# Mutations in an antibody Fv against a PLAT domain-containing protein

The starting design is an antibody Fv, a pair of heavy and light variable domains, modelled on a PLAT domain-containing protein. All structures and binding outcomes here are computational predictions, and none comes from an assay.

Target: MKIEFIKNIQFTKLVKADGQLREFNFRKISGSKEGLFSVDVSDDRGNRKMFKMAKSENSWKIVGEEPLPDWIYKNESIFNELIEEELKING

Starting design: VH: QVQLVQSGAEVKKPGASVKVSCKASGYTFTGSMLHWVRQAPGQGLEWMGRINPYNGDTKYAPRLQDRVTMTRDTSTSTVYMELSSLRSEDTAVYYCARSFGDNKDYWGQGTTVTVSS VL: DVVMTQSPLSLPVTLGQPASISCKSSQSLKNLQGLTLLNWFQQRPGQSPRRLIYEASNRASGVPDRFSGSGSGTDFTLKISRVEAEDVGVYYCMQILQPPYTFGQGTRLEIK

Folding the sequences together gives this model.
Amino acid sequence: MKIEFIKNIQFTKLVKADGQLREFNFRKISGSKEGLFSVDVSDDRGNRKMFKMAKSENSWKIVGEEPLPDWIYKNESIFNELIEEELKING
Amino acid sequence: QVQLVQSGAEVKKPGASVKVSCKASGYTFTGSMLHWVRQAPGQGLEWMGRINPYNGDTKYAPRLQDRVTMTRDTSTSTVYMELSSLRSEDTAVYYCARSFGDNKDYWGQGTTVTVSS
Amino acid sequence: DVVMTQSPLSLPVTLGQPASISCKSSQSLKNLQGLTLLNWFQQRPGQSPRRLIYEASNRASGVPDRFSGSGSGTDFTLKISRVEAEDVGVYYCMQILQPPYTFGQGTRLEIK
Repeated sequence: MKIEFIKNIQFTKLVKADGQLREFNFRKISGSKEGLFSVDVSDDRGNRKMFKMAKSENSWKIVGEEPLPDWIYKNESIFNELIEEELKING
Repeated sequence: QVQLVQSGAEVKKPGASVKVSCKASGYTFTGSMLHWVRQAPGQGLEWMGRINPYNGDTKYAPRLQDRVTMTRDTSTSTVYMELSSLRSEDTAVYYCARSFGDNKDYWGQGTTVTVSS
Repeated sequence: DVVMTQSPLSLPVTLGQPASISCKSSQSLKNLQGLTLLNWFQQRPGQSPRRLIYEASNRASGVPDRFSGSGSGTDFTLKISRVEAEDVGVYYCMQILQPPYTFGQGTRLEIK
């Protein structure tokens, strides 16, 4: 039996969504499978929107049933690429 | 009206630590990243790191990550930057700044930290 | 780290004349959406920095239209069409593509 340190991966990337350059914060959640990312971003009123991304068929996808603004869903592929890019650096 | 008000000037000896505060008002505190930028006398700007006040996540400049700690207190809408093992080259004005993403930025007034023996 | 290089470092200018400041990055500042993540800041004597330009060419709110930014790839320019006395200060470019965020060395604009 070996004890492994859990690496706390988190990063922020600027993505233009719905006409504004927004700070998306990604945090890897320690999980049972290949992991999960929690992502948070501010909407136009300053309220934090949080959503999760999980890897499915070699690509990170938004998961959960909570409705999100369209500008989050529209950028799913960019979020996937950002996560993959960061995992190369920190993986 | 958005404001970032920083704590007052500090004089420290080498090897000590300093903790600078930045109190935010006029907006939803947890809605924007807060960054720390410093400027040594007569010199340019250096990004030190940032904190996400929503969940406390931090990212530090690699040159400083062994000595810098950023925290926040949501009950007082305040962010803190602590720099340890101070050296003379840490003498600088320290600024907090809100978000670099939208078309309007806000900066604190700056906090002078002087490290001298 | 992305290195940002400004020229000139000192820029004496006659009132009413144009000014031009160059900034070069050690790598492309384009993100996955094709946006150029380059800011320009002005720091007047004794004041905190203030953003002038975002995304290389967009003026920030409240910035006079005599300021303009341009550039592509790794080469960027800040222009002031007619320098005024209040423009005295130091100008910095800053990349926000990836941490650590980095600034150019600064260009000191002075009235001659």

Numbering is sequential along each chain. Binder residues are marked heavy or light, and unmarked residues belong to the target.

The heavy chain sits on a largely polar stretch of the target's strands. Heavy Met33 lies against Thr12, Glu23 and Asn25, heavy Tyr54 rests on Arg48, and heavy Asp57 forms a salt bridge with Arg27. Hydrogen bonds join heavy Arg50 to Gln10 and Thr12, heavy Asn52 to Asp40, and heavy Ser99 to Glu23. The light chain covers a more hydrophobic patch around Leu14, Val15 and Leu21, reaches the helical residues Ile78, Glu81 and Leu82, and pairs light Glu55 with Lys16.

Each variant is compared with its parent, the best design up to that point.

(1) Heavy p.Tyr54Phe + light p.Leu35Tyr improves predicted binding. Heavy Phe54 in CDR-H2 rests on Arg48 as the tyrosine does, and light Tyr35 in CDR-L1 takes over the leucine's contact with Lys16. An aromatic ring may cover the long lysine side chain better, but the partners are unchanged and neither mutation can be credited alone. Both are carried forward in the new parent.

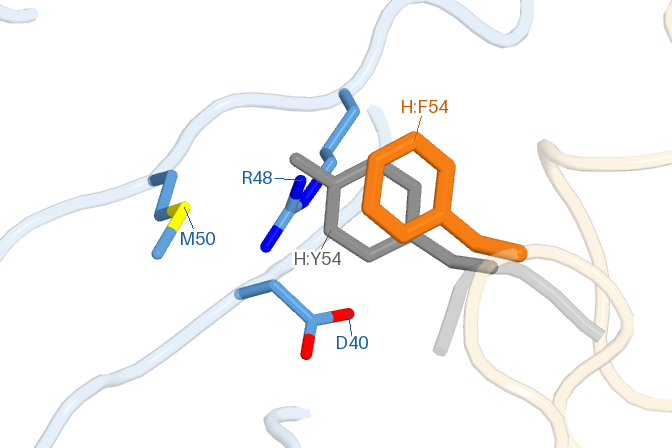
Heavy p.Tyr54Phe beside Asp40, Arg48 and Met50, with the old side chain gray, the new one orange and target residues blue. Here and below, any dashes link polar atoms that lie close in one sampled model; the text follows the consensus of the predictions, so the two can differ.

(2) Binding under heavy p.Asn52Thr + heavy p.Phe54Glu is predicted to be impaired. In CDR-H2, heavy Thr52 gives up the hydrogen bond to Asp40 and only grazes Asn25, and the backbone of heavy Thr58 loses its bond to Gln10. Heavy Glu54 gains a salt bridge with Arg48, which apparently does not repay the loss of these bonds and the ring. The parent is kept.

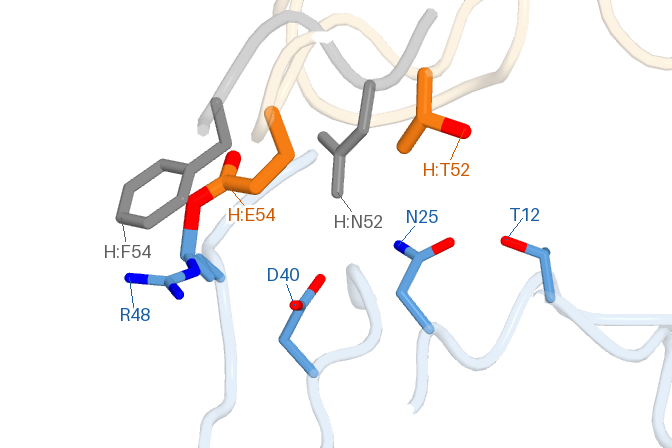
Heavy p.Asn52Thr + heavy p.Phe54Glu with Thr12, Asn25, Asp40 and Arg48.

(3) Introducing heavy p.Asp57Arg + heavy p.Ser99His sharply lowers modelled affinity. In CDR-H2, heavy Arg57 puts a positive charge beside Arg27, replacing a salt bridge and a hydrogen bond to Asn25 with likely repulsion. In CDR-H3, heavy His99 fails to keep the serine's bond to Glu23, and heavy Asn52 also lets go of Asp40.

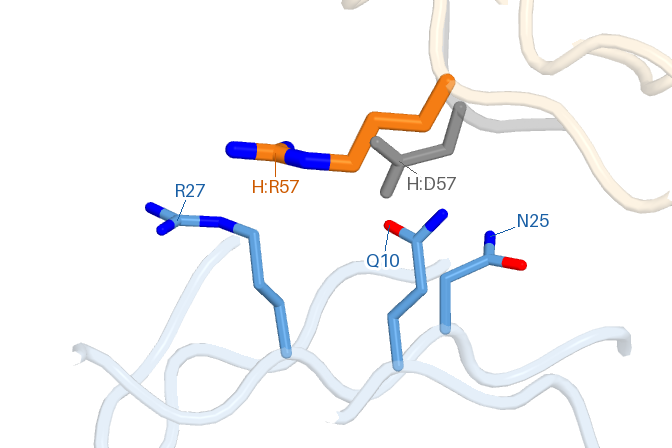
Heavy p.Asp57Arg with Gln10, Asn25 and Arg27.

(4) When introduced into the parent, heavy p.His35Asn + light p.Leu37Phe severely impairs predicted binding. In the parent, heavy His35 in CDR-H1 just reaches Glu23, and light Leu37 in CDR-L1 nestles against Leu14 and Leu21. The variant cannot be placed reliably on the target, so no new contacts are available to explain the result.

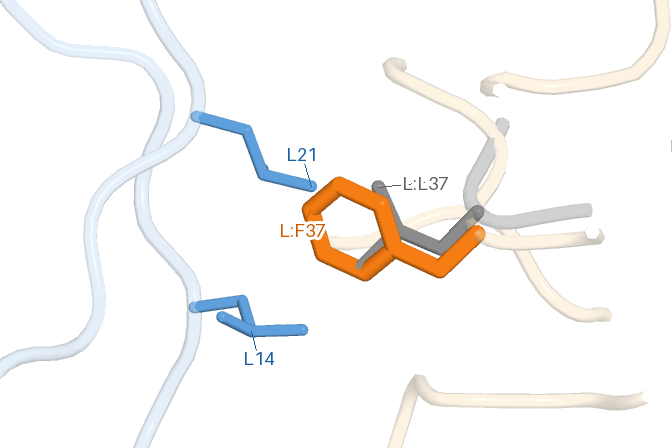
Light p.Leu37Phe with Leu14 and Leu21.

(5) For heavy p.Phe54Tyr + heavy p.Gly101Phe, the computed outcome is negative for binding. Heavy Phe101 in CDR-H3 lies against Leu14, Leu21 and Glu23, which the glycine hardly reaches, and Glu23 gains polar links to heavy Arg50 and light Tyr101. However, heavy Tyr54 moves from Arg48 to Gly46 and Asn47, while heavy Met33 and heavy Asp57 both lose Asn25. The added bulk may shift the binder, trading established contacts for new ones.

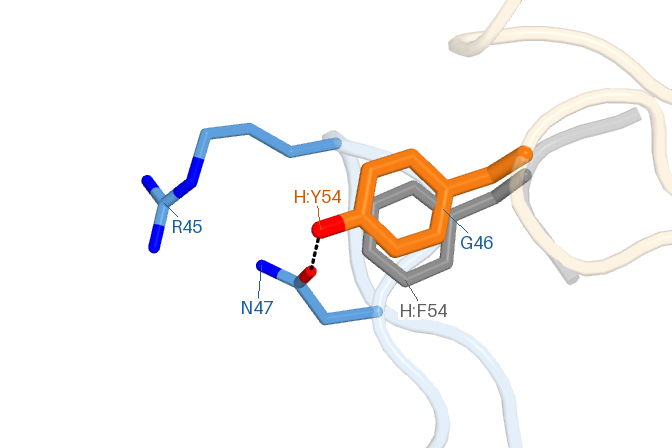
Heavy p.Phe54Tyr with Arg45, Gly46 and Asn47, the parent overlaid on the variant's pose.

(6) Introduced into the binder, light p.Leu32Lys + light p.Leu37Tyr gives a predicted affinity that is badly compromised. Light Leu32 in CDR-L1 lies along Glu81, Leu82 and Glu85, whereas the lysine offers only a salt bridge to Glu85. Light Tyr37 keeps both leucine partners and bonds to the Leu14 backbone, but light Gln33 disengages from Lys16. The new polar contacts seem a poor exchange for the loop's original fit.

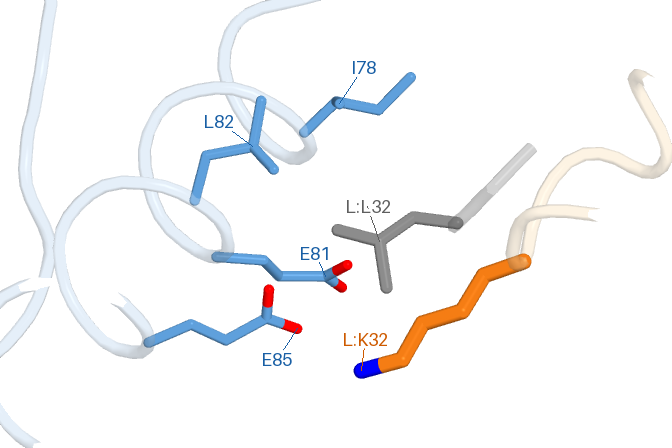
Light p.Leu32Lys with Ile78, Glu81, Leu82 and Glu85.

(7) Heavy p.Met33Phe + light p.Gln33Pro greatly weakens modelled binding. Heavy Phe33 in CDR-H1 retains the methionine's partners. Light Pro33 in CDR-L1 keeps only Ile78, losing Val15, Lys16 and the hydrogen bond to the Lys16 backbone. Light Tyr35 picks up such a bond, but light Leu37 and light Glu55 lose packing. Proline cannot donate a hydrogen bond and may distort the loop, although the phenylalanine could also contribute.

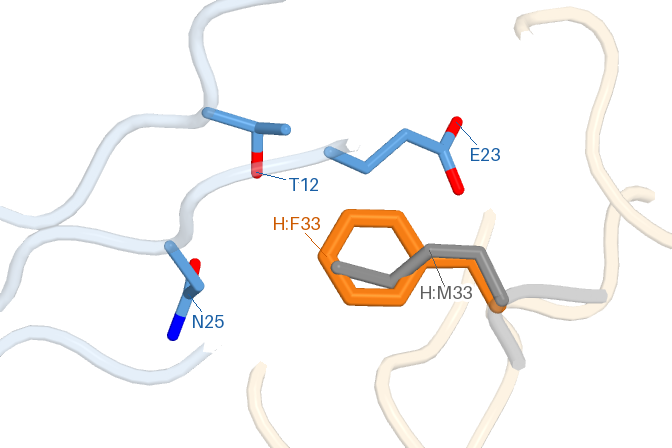
Heavy p.Met33Phe with Thr12, Glu23 and Asn25.

(8) Binding under light p.Leu37Ile + light p.Tyr101Phe is predicted to be roughly preserved. Light Ile37 holds Leu21 but leaves Leu14, and light Phe101 in CDR-L3 loses the tyrosine's faint contact with Leu14. Heavy Asp57 also drops its bond to Asn25. These contacts appear dispensable, but neither mutation is carried forward.

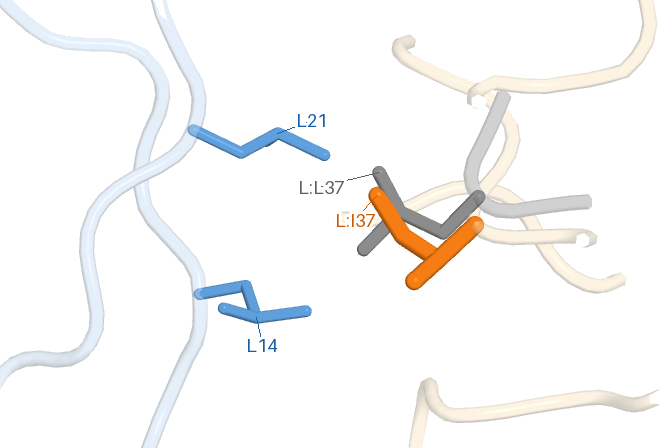
Light p.Leu37Ile with Leu14 and Leu21.

(9) Introducing heavy p.Asp57Gln + heavy p.Ser99Lys lowers computed affinity by a wide margin. Neutral heavy Gln57 touches Arg27 and bonds to Gln10 but cannot form the salt bridge. Heavy Lys99 loses the bond to Glu23 and finds no stable partner, despite its complementary charge, and heavy Thr58 releases Gln10. As in variant 3, the missing acid, a poor fit in the serine's place, or both may be responsible.

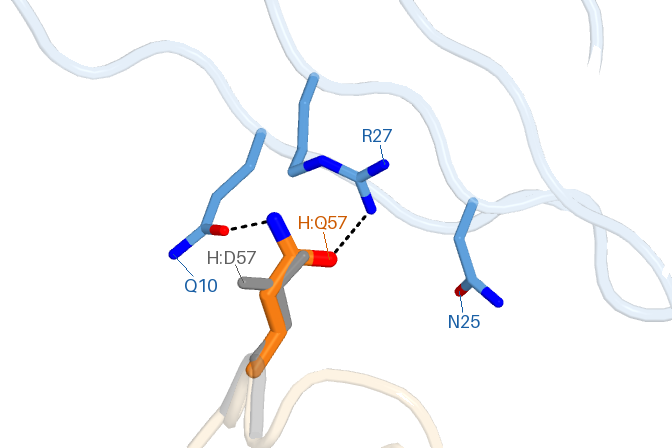
Heavy p.Asp57Gln with Gln10, Asn25 and Arg27.

(10) When introduced into the parent, heavy p.Met33Tyr + heavy p.Ser99Trp strongly impairs predicted binding. Heavy Tyr33 still covers Thr12, Glu23 and Asn25, but heavy Trp99 makes no lasting contact in place of the bond to Glu23. Heavy Phe100 gains Leu14 while heavy Thr58 loses Gln10. Two large rings probably crowd the space around Glu23.

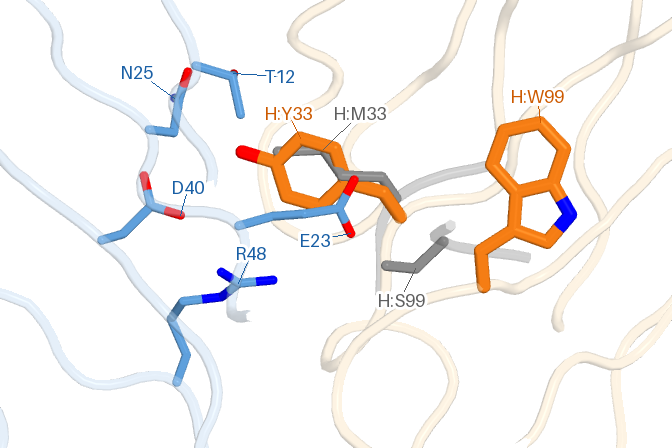
Heavy p.Met33Tyr + heavy p.Ser99Trp with Thr12, Glu23, Asn25, Asp40 and Arg48.

(11) For heavy p.Phe54His + heavy p.Phe100Tyr, the computed outcome is strongly negative for binding. Heavy His54 stays on Arg48 with a smaller, more polar ring. Heavy Tyr100 in CDR-H3 skims Asp43 and Asp44 instead of Glu23. Heavy Ser99 loses its bond to Glu23, while heavy Asp102 gains a salt bridge with Lys16 and heavy Arg50 a bond to Asn25. CDR-H3 may be rearranged, but the contacts do not explain so large a decline.

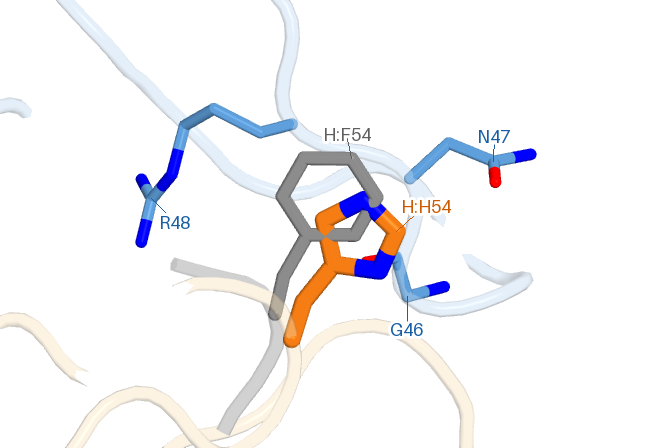
Heavy p.Phe54His with Gly46, Asn47 and Arg48, the parent overlaid on the variant's pose.

(12) Introduced into the binder, heavy p.Asn52Tyr + light p.Leu37Ile gives a modelled affinity that is essentially conserved. Heavy Tyr52 keeps a hydrogen bond to Asp40 and leans on Asp40 and Asn25, as heavy Met33 and heavy Asp57 withdraw from Asn25. Light Ile37 again holds only Leu21. Gains and losses seem to balance, and the parent stays.

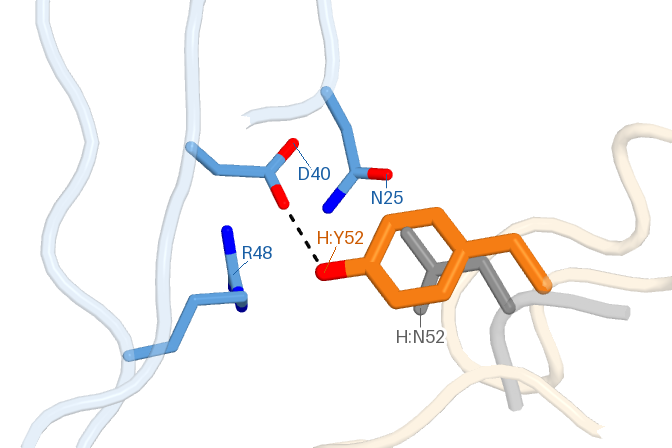
Heavy p.Asn52Tyr with Asn25, Asp40 and Arg48.

(13) Heavy p.Met33Leu + heavy p.Asp57Glu improves predicted binding. Heavy Leu33 keeps Thr12 and Glu23 but leaves Asn25. Heavy Glu57 gives up Gln10 and Asn25, preserves the salt bridge and now also lies against Arg27. The longer acid may meet the arginine more comfortably, and leucine is less flexible than methionine, but their contributions cannot be separated. Both mutations enter the new parent.

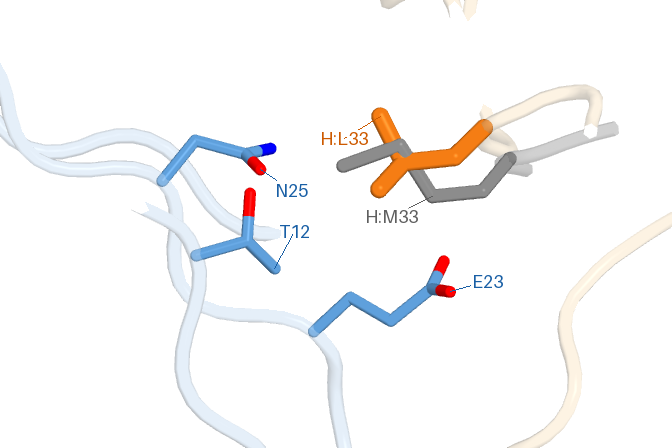
Heavy p.Met33Leu with Thr12, Glu23 and Asn25.

(14) Binding under heavy p.Leu33Val + heavy p.Phe54Arg is predicted to be severely impaired. The shorter heavy Val33 no longer reaches Thr12. Heavy Phe54 covers Arg48 and Met50 in this parent, whereas the arginine leaves Met50 and forms a salt bridge with Asp40 at the price of a like charge near Arg48. Heavy Arg50 and heavy Thr58 both lose Gln10. Repulsion and lost contacts plausibly outweigh the new ion pair.

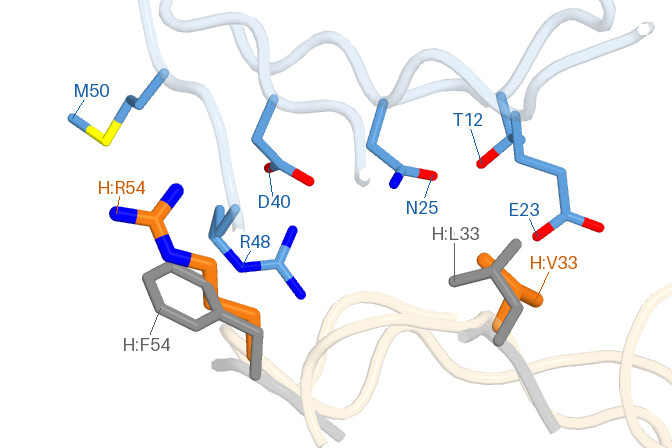
Heavy p.Leu33Val + heavy p.Phe54Arg with Thr12, Glu23, Asn25, Asp40, Arg48 and Met50.

(15) Introducing heavy p.Phe54Tyr + heavy p.Gly101Thr lowers expected affinity. Heavy Tyr54 keeps Arg48 and Met50, and heavy Thr101 engages Leu14 and Leu21 more fully than glycine. Yet heavy Leu33 loses Thr12, and heavy Arg50 and heavy Thr58 lose their bonds to Gln10. As in variant 5, a side chain in the glycine's place may displace the heavy chain, though both variants also carry the tyrosine.

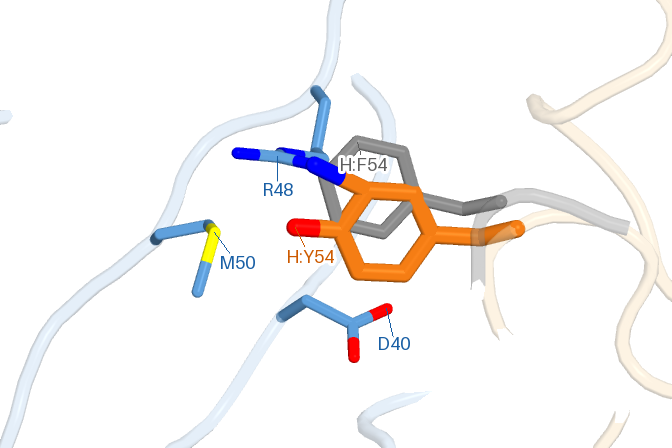
Heavy p.Phe54Tyr with Asp40, Arg48 and Met50.

The best design is variant 13, which carries heavy p.Met33Leu + heavy p.Tyr54Phe + heavy p.Asp57Glu + light p.Leu35Tyr. Its predicted binding is far better than that of the starting design, and its interface is modelled with moderate confidence.

Final design: VH: QVQLVQSGAEVKKPGASVKVSCKASGYTFTGSLLHWVRQAPGQGLEWMGRINPFNGETKYAPRLQDRVTMTRDTSTSTVYMELSSLRSEDTAVYYCARSFGDNKDYWGQGTTVTVSS VL: DVVMTQSPLSLPVTLGQPASISCKSSQSLKNLQGYTLLNWFQQRPGQSPRRLIYEASNRASGVPDRFSGSGSGTDFTLKISRVEAEDVGVYYCMQILQPPYTFGQGTRLEIK

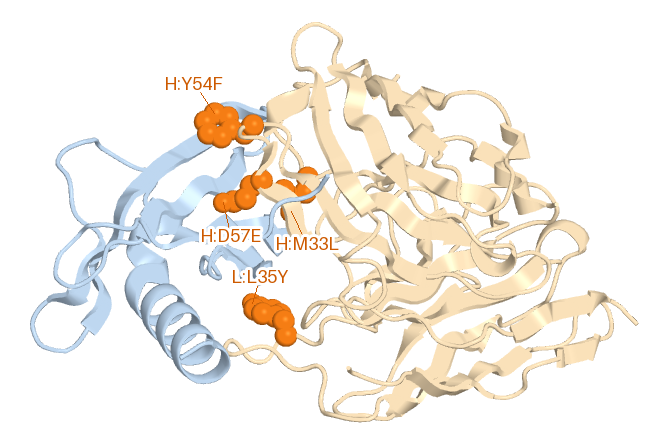
The final complex, with the target pale blue, the binder pale orange and side chains that differ from the start as orange spheres.

On the target's polar strands, the predictions favor a medium aliphatic side chain at heavy 33 over Thr12 and Glu23, phenylalanine at heavy 54 over Arg48 and Met50, and an acid at heavy 57 facing Arg27. Heavy Arg50 and the heavy Thr58 backbone hold Gln10. On the hydrophobic side, they favor leucine at light 32 against the helix, glutamine at light 33 bonding to the Lys16 backbone, tyrosine at light 35 and glutamate at light 55 around Lys16, and leucine or isoleucine at light 37 on Leu21. Heavy 52 tolerates asparagine or tyrosine.

Because every mutation is tested in a pair, advice on single positions remains an inference. Within that limit, the predictions favor keeping heavy Ser99 and heavy Gly101 small, and avoiding aromatic rings at heavy 33 and light 37, proline at light 33, positive charges beside Arg27 or Arg48, and new salt bridges made at the expense of hydrophobic packing.